# Side-chain replacements in a minibinder against a bacterial 2Fe-2S ferredoxin-type protein

The starting design is a three-helix minibinder of 78 residues, modelled against a helical stretch and adjoining loops of a bacterial 2Fe-2S ferredoxin-type domain-containing protein. All structures and binding outcomes here are computed, and none is measured.

Target sequence: MKATFHYKSGDPAVVLDVDEGLTLMEAARQEGVEGIVAECGGGAIRGTCHVIVDQQWFDASGPLDPTEEVLVGLSPECEPTSRLACQIEATAGLDGIAVTIPENQI

Starting design: GPSFKELMRNVAAKLMAAKKIKSKRKFREALIAAISEFMQQLEDYLRDNKGKISKQETRDAKEMYEIVKDIKEQLLNQ

In silico complex, binder last:
């Protein structure tokens, strides 16, 4: 499926073809997308892969548990549709998903 | 006393409420305050439930404590 990573900085967006079953964080890391830090303390949820999901995609991007809510809520750049990229699993239903990488990660 | 899930929900609500603060300085102060309270609550939770919760839940609570401690330190150093 196709995923577009915009940058809040204004840098040119990156479009990735993401294999189903990968997370958006795994795909971004594999392709060298800047601004997503994969050092989540050994792969656990750590708040270092923060993305702002485009509003139309937020509900489809999957469930949000309390741990993720705390972690994204700690970011000064958190917005109502903020998610952690490591929690968004690629499915055919997400083809065309758009997210924005904040200027700073926690 | 509150469960780990309840503590998480409570701090998440405070963090969400803080986002309505327009001043960056006051927003940062609100984050530090919410995190500090949450850290104290995690300490109390771990103390009060020693031997009453699973090893996995104990590990999760300690891990969350270290995460928010690091973030608090980063906020204080700005």
């Amino acid at each position: 499926m196709k995923a577009t990573f915009h940058y809040k900085s204004g840098d040119p967006a990156v479009v990735l073809d993401v294999d189903e079953g990968l997370t958006l964080m795994e795909a971004a890391r594999q392709e060298g997308v800047e601004g997503i830090v994969a050092e989540c303390g050994g792969g656990a949820i750590r708040g270092t892969c923060h993305v702002i999901v485009d509003q139309q995609w937020f509900d489809a991007s999957g469930p949000l548990d309390p741990t993720e809510e705390v972690l994204v809520g700690l970011s000064p750049e958190c917005e109502p549709t903020s998610r952690l990229a490591c929690q968004i699993e690629a499915t055919a239903g997400l083809d065309g998903i758009a997210v924005t990488i904040p200027e700073n990660q926690i | 006393g509150p469960s780990f899930k309840e503590l998480m929900r409570n701090v998440a609500a405070k963090l969400m409420a803080a986002k309505k603060i327009k001043s960056k300085r006051k927003f940062r102060e609100a984050l530090i305050a919410a995190i500090s309270e949450f850290m104290q609550q995690l300490e109390d939770y771990l103390r009060d439930n020693k031997g009453k919760i699973s090893k996995q839940e104990t590990r999760d609570a300690k891990e969350m404590y270290e995460i928010v401690k690091d973030i608090k330190e980063q906020l204080l150093n700005q």

Binder helix 1 runs along the target from P66 to C78, crossing V70, G73 and L74. Helix 2 meets target L74 and P76, while helix 3 covers target T67, V70, L71, L74 and I106. Each step makes replacements in the working design, the best binder so far, and is judged against it. Numbered positions always belong to the binder.

## Step 1: K to N at position 19

Binder K19, in helix 1, hydrogen-bonds to the backbone of target G73 and leans on C78. Its replacement by N is predicted to be neutral and is not kept. The shorter amide retains the G73 bond but leaves C78, suggesting that lysine's length and charge are dispensable.

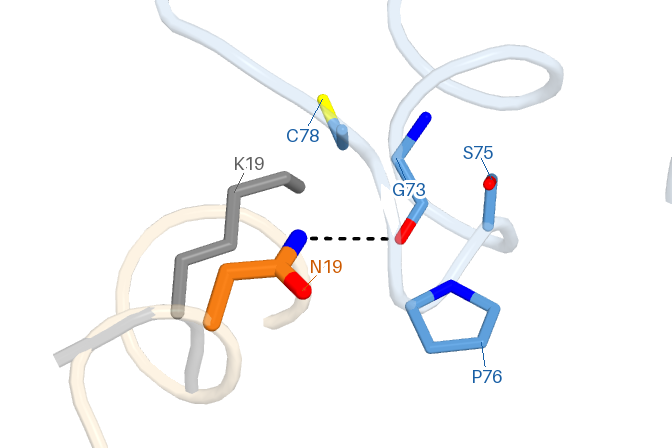
K to N at position 19, with the old side chain gray, the new one orange, and target G73, S75, P76 and C78 blue. Throughout, dashed lines are the polar contacts of just the one model drawn; the discussion ignores those that don't recur across predictions.

## Step 2: M to I at position 8

Binder M8, in helix 1, lies across target P66, T67 and V70. The isoleucine variant underperforms in silico, so methionine stays. No reliable bound arrangement emerges. Both residues are hydrophobic, so shape may be the issue: a flexible, unbranched chain could fit where a branched one cannot.

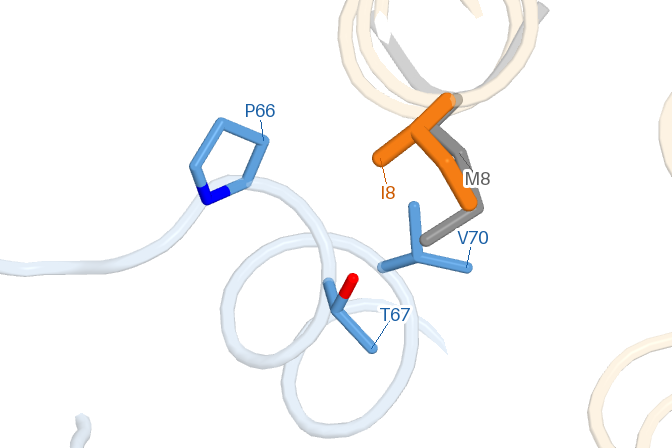
M to I at position 8, beside target P66, T67 and V70.

## Step 3: K to N at position 19 and F to V at position 27

Binder K19 contacts target G73 and C78, and binder F27, in helix 2, rests on target P76. Replacing both gives a predicted gain, and the pair enters the working design.

N19 now hydrogen-bonds to the target backbone at G73 and S75 and touches P76, while V27 has no consistent partner. Binder R9 takes over from K5 at target P66, and binder V68 reaches target L74. Since N19 alone is neutral, the gain appears to need the change at position 27, either by itself or in combination.

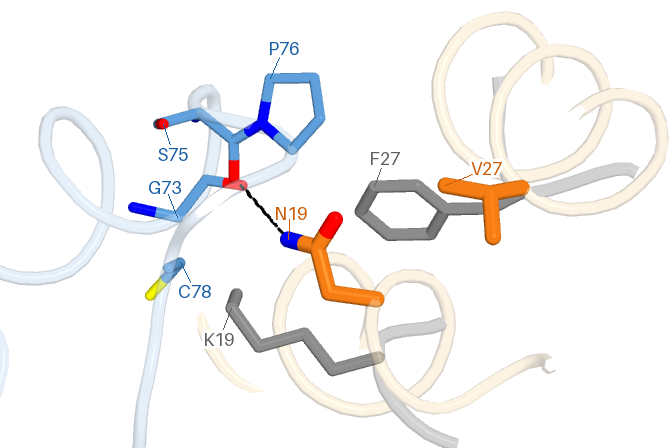
K to N at position 19 and F to V at position 27, with target G73, S75, P76 and C78.

## Step 4: N to F at position 19

Phenylalanine replaces the amide that bonds to target G73 and S75 and touches P76. The result is a large predicted loss, and N19 remains. The variant cannot be placed with confidence. A bulky, wholly nonpolar ring probably suits this exposed stretch of backbone poorly, as it offers no hydrogen bond.

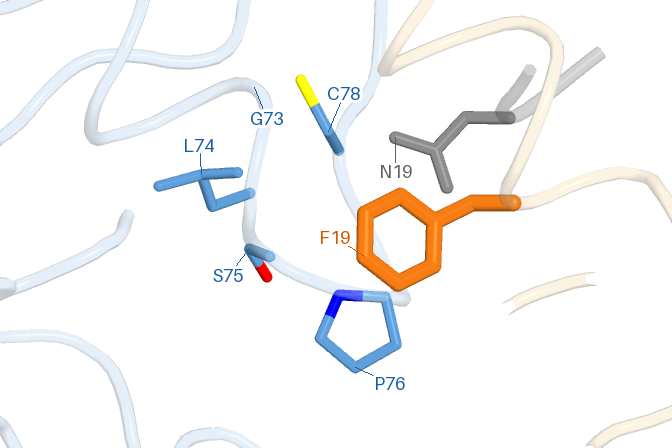
N to F at position 19, with target G73, L74, S75, P76 and C78.

## Step 5: N to S at position 19

The same asparagine, next to target G73, S75 and P76, becomes serine. This is predicted to be tolerated, without displacing the working design. S19 gives up those contacts and touches target C78, binder V27 meets target P76, and a salt bridge between binder E63 and target R46 disappears. The backbone bonds thus seem optional for a small polar residue.

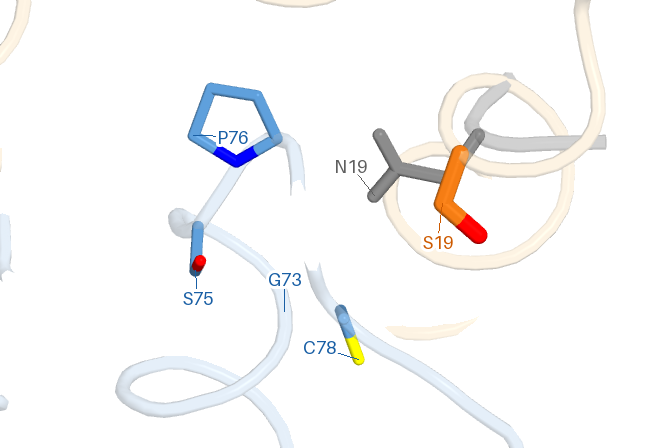
N to S at position 19, near target G73, S75, P76 and C78.

## Step 6: L to K at position 15 and M to W at position 16

In helix 1, binder L15 sits against target V70, G73 and L74, and its neighbour M16 touches target C78. The double replacement is predicted to be strongly deleterious and is dropped. No dependable complex is obtained. Either the added charge or the larger ring could be responsible, and this step cannot separate them.

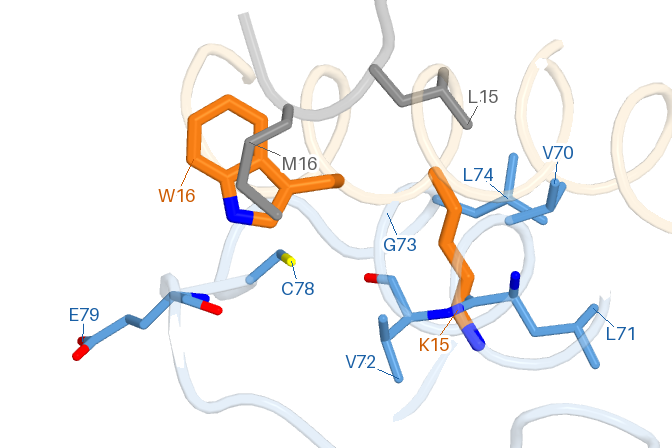
L to K at position 15 and M to W at position 16, laid onto the earlier design's pose, with target V70, L71, V72, G73, L74, C78 and E79.

## Step 7: L to K at position 15

Here only the leucine facing target V70, G73 and L74 changes. The variant underperforms severely in silico, and L15 is retained. Again the binder's placement is uncertain. Lysine is sufficient for a large loss, probably because burying a charge against nonpolar groups is costly. The separate effect of W16 remains unknown.

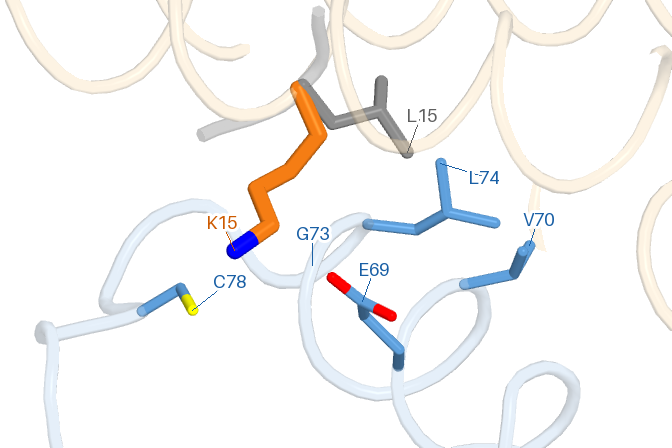
L to K at position 15, with target E69, V70, G73, L74 and C78.

## Step 8: L to Q at position 15

Glutamine, polar but uncharged, takes leucine's place against target V70, G73 and L74. A predicted loss follows, leaving the working design unchanged.

Q15 touches the same residues and hydrogen-bonds to the backbone of V70 and G73. Binder V27 and L75 reach target P76, but binder R9, A12 and E63 lose target P66, V70 and R46, respectively. The added bonds apparently do not repay the loss of a hydrophobic side chain.

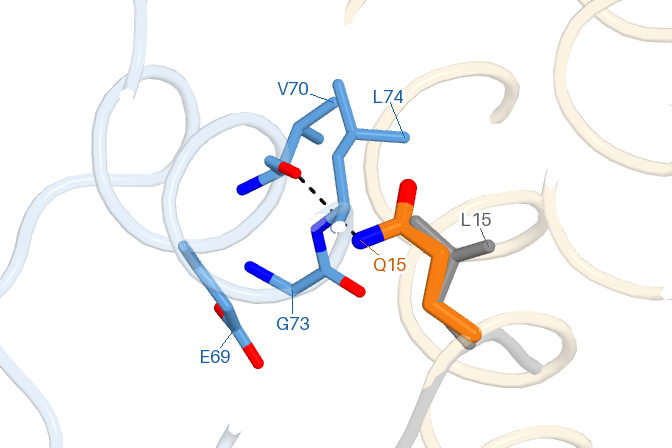
L to Q at position 15, with target E69, V70, G73 and L74.

## Step 9: K to E at position 5

Binder K5, early in helix 1, only grazes target P66. Reversing its charge is predicted to be neutral, and lysine stays. E5 settles against P66, while binder E63 loses its salt bridge to target R46. Charge seems to matter little at this edge of the interface.

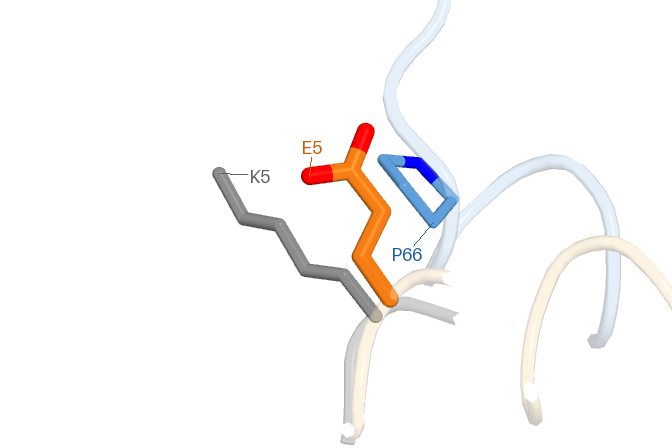
K to E at position 5, beside target P66.

## Step 10: K to R at position 5 and L to Y at position 15

Binder K5 brushes target P66, and binder L15 covers target V70, G73 and L74. Together the replacements are predicted to be highly damaging, and neither is kept. There is no trustworthy pose to inspect. An oversized tyrosine would fit the sensitivity of position 15, but arginine's share is not isolated.

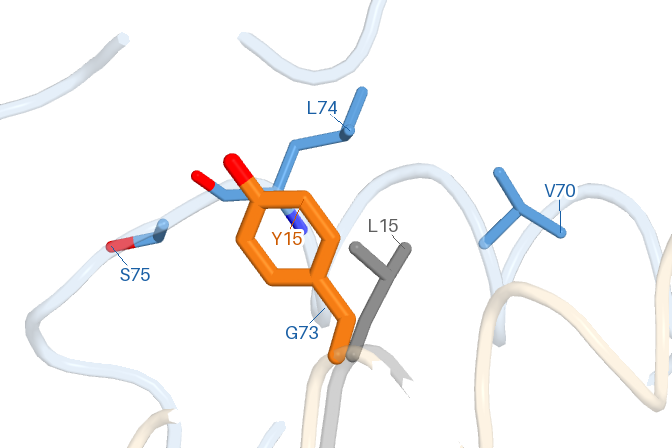
L to Y at position 15, laid onto the earlier design's pose, with target V70, G73, L74 and S75.

## Step 11: I to H at position 71

Binder I71, in helix 3, contacts target L74 and I106. Histidine outperforms it in silico and joins the working design.

H71 keeps both partners and adds a hydrogen bond to the L74 backbone. Elsewhere, binder M64 gains target T67, and binder L15 loses target V70 and L74. The imidazole ring may help by preserving close packing while satisfying a polar backbone group.

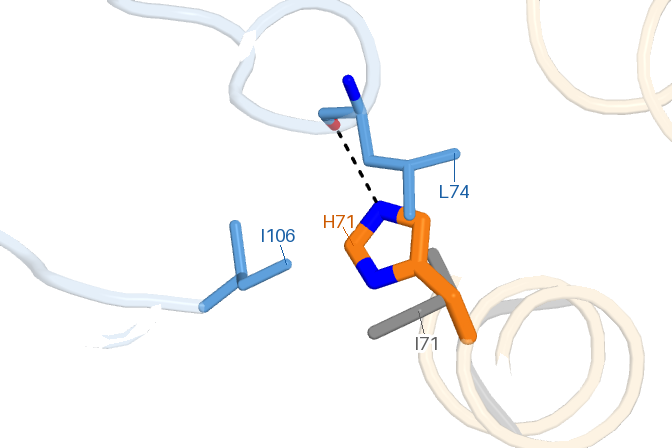
I to H at position 71, with target L74 and I106.

## Step 12: K to H at position 5 and A to R at position 12

Binder K5 now rests on target P66, and binder A12, also in helix 1, lies close to target E69 and V70. The pair of replacements brings a large predicted loss and is discarded.

H5 still touches P66, and R12 forms a salt bridge with E69 but leaves V70. Binder L15 regains target L74, whereas binder R9 loses P66 and binder H71 loses its backbone bond. Arginine may disturb the close approach that alanine allows, although H5 could also contribute.

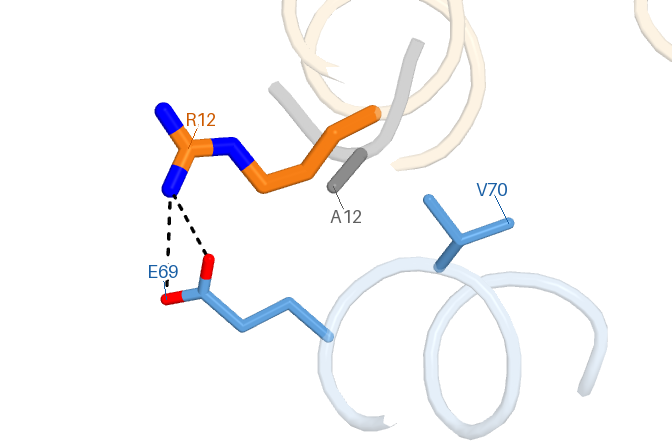
A to R at position 12, with target E69 and V70.

## Step 13: V to Y at position 27

Binder V27 makes no lasting contact with the target. Tyrosine here is predicted to be advantageous and is carried forward.

Y27 lies against target P76, and binder L15 recovers target L74. Binder N19 loses its bond to target G73, and binder V68 parts from L74. Aromatic rings often stack well on proline, which may explain the gain. However, the original phenylalanine also reaches P76, so that contact is not a complete explanation.

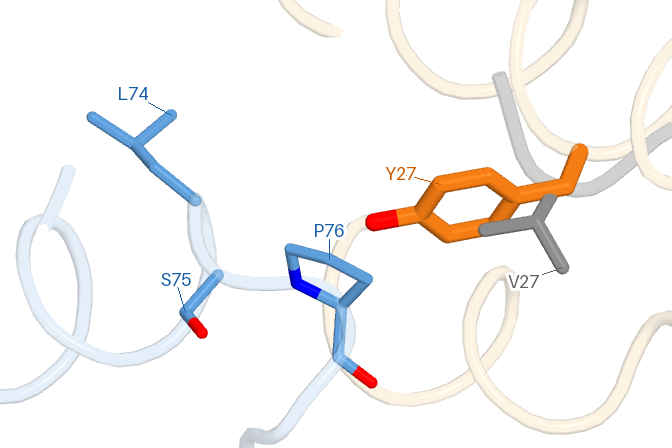
V to Y at position 27, with target L74, S75 and P76.

## Step 14: N to Q at position 19 and H to T at position 71

Binder N19 bonds to the backbone of target S75, while binder H71 bonds to that of target L74 and touches L74 and I106. The combined replacement is predicted to be deleterious, so both residues stay.

Q19 keeps the S75 bond and adds target C78, and binder D70 forms a salt bridge with target R46. T71 still touches L74 but loses the hydrogen bond and I106. That makes threonine the likelier cause, though neither replacement is tested alone.

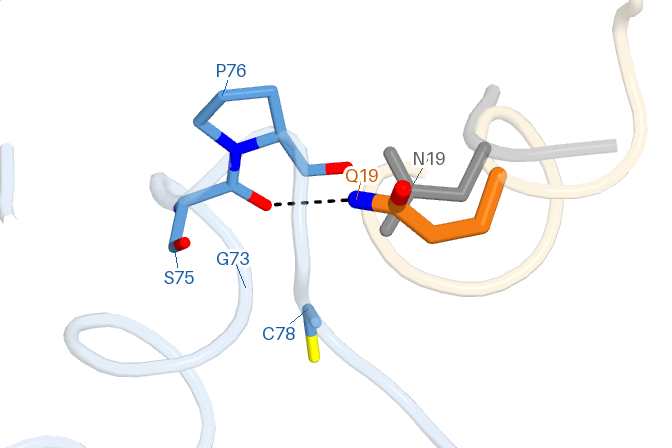
N to Q at position 19, with target G73, S75, P76 and C78.

## Step 15: N to H at position 19

Histidine replaces the asparagine bonded to target S75. The two perform about equally in silico, and N19 is kept. H19 bonds to the target backbone at G73 and S75 and touches C78, while binder L15 regains target V70. These extra contacts bring no clear benefit, but a ring seems acceptable here if it is polar.

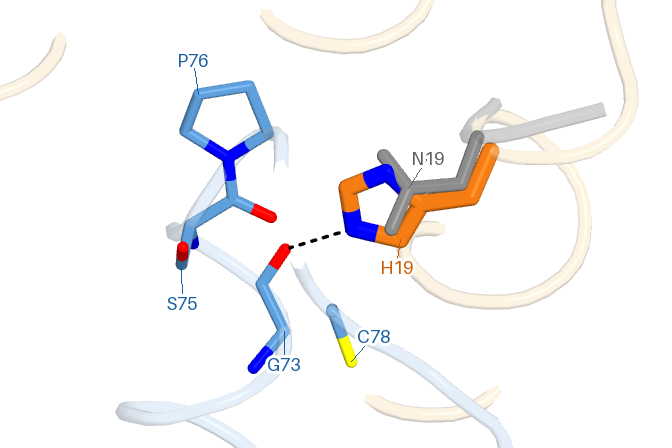
N to H at position 19, with target G73, S75, P76 and C78.

## Step 16: E to T at position 63

Binder E63, in helix 3, forms a salt bridge with R46 in a target loop. Threonine is predicted to be tolerated, with no advantage, and is not adopted. T63 has no stable target partner, but binder I67 meets R46 and binder L15 meets target V70. The bridge probably contributes little, consistent with its loss in the neutral steps 5 and 9.

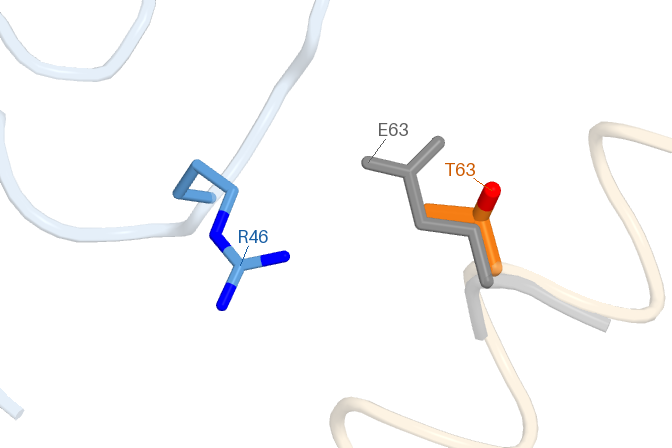
E to T at position 63, beside target R46.

## The design with N19, Y27 and H71

The best design overall is the one from step 13: GPSFKELMRNVAAKLMAANKIKSKRKYREALIAAISEFMQQLEDYLRDNKGKISKQETRDAKEMYEIVKDHKEQLLNQ

Relative to the start, it carries K to N at position 19, F to Y at position 27 and I to H at position 71. It far outperforms the starting design in silico, and its interface is predicted with confidence.

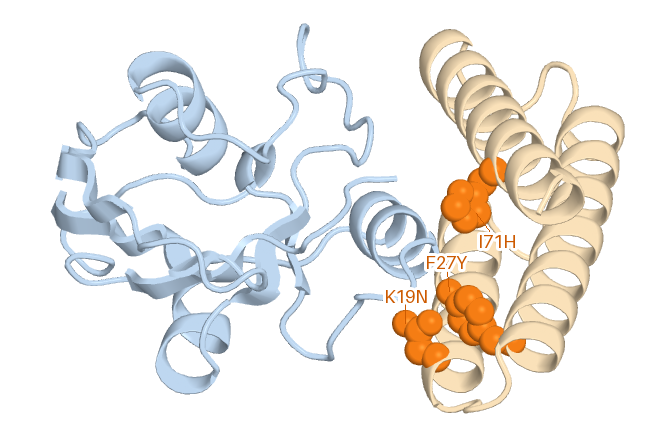
The whole final complex, with the target pale blue, the binder pale orange, and side chains that differ from the start as orange spheres.

## What the predictions favor

The predictions favor a nonpolar core over the target helix from P66 to L74. Flexible methionine is preferred to isoleucine at position 8, and leucine to charged or polar residues at position 15. Binder V11, A12, I35, M64 and I67 complete this surface, although none is varied alone.

Around that core, they favor histidine at position 71, which both packs and hydrogen-bonds at target L74, and tyrosine at position 27 against target P76. Position 19 suits a polar residue such as N, S or H beside the target backbone. The charges at positions 5 and 63 appear to matter little.

The replacements to avoid are isoleucine at position 8, lysine or glutamine at position 15, and phenylalanine at position 19. Large residues at positions 12, 15 and 16 and threonine at position 71 are also suspect, though only from paired replacements. In these models, an added hydrogen bond or salt bridge does not make up for disturbing the close nonpolar fit.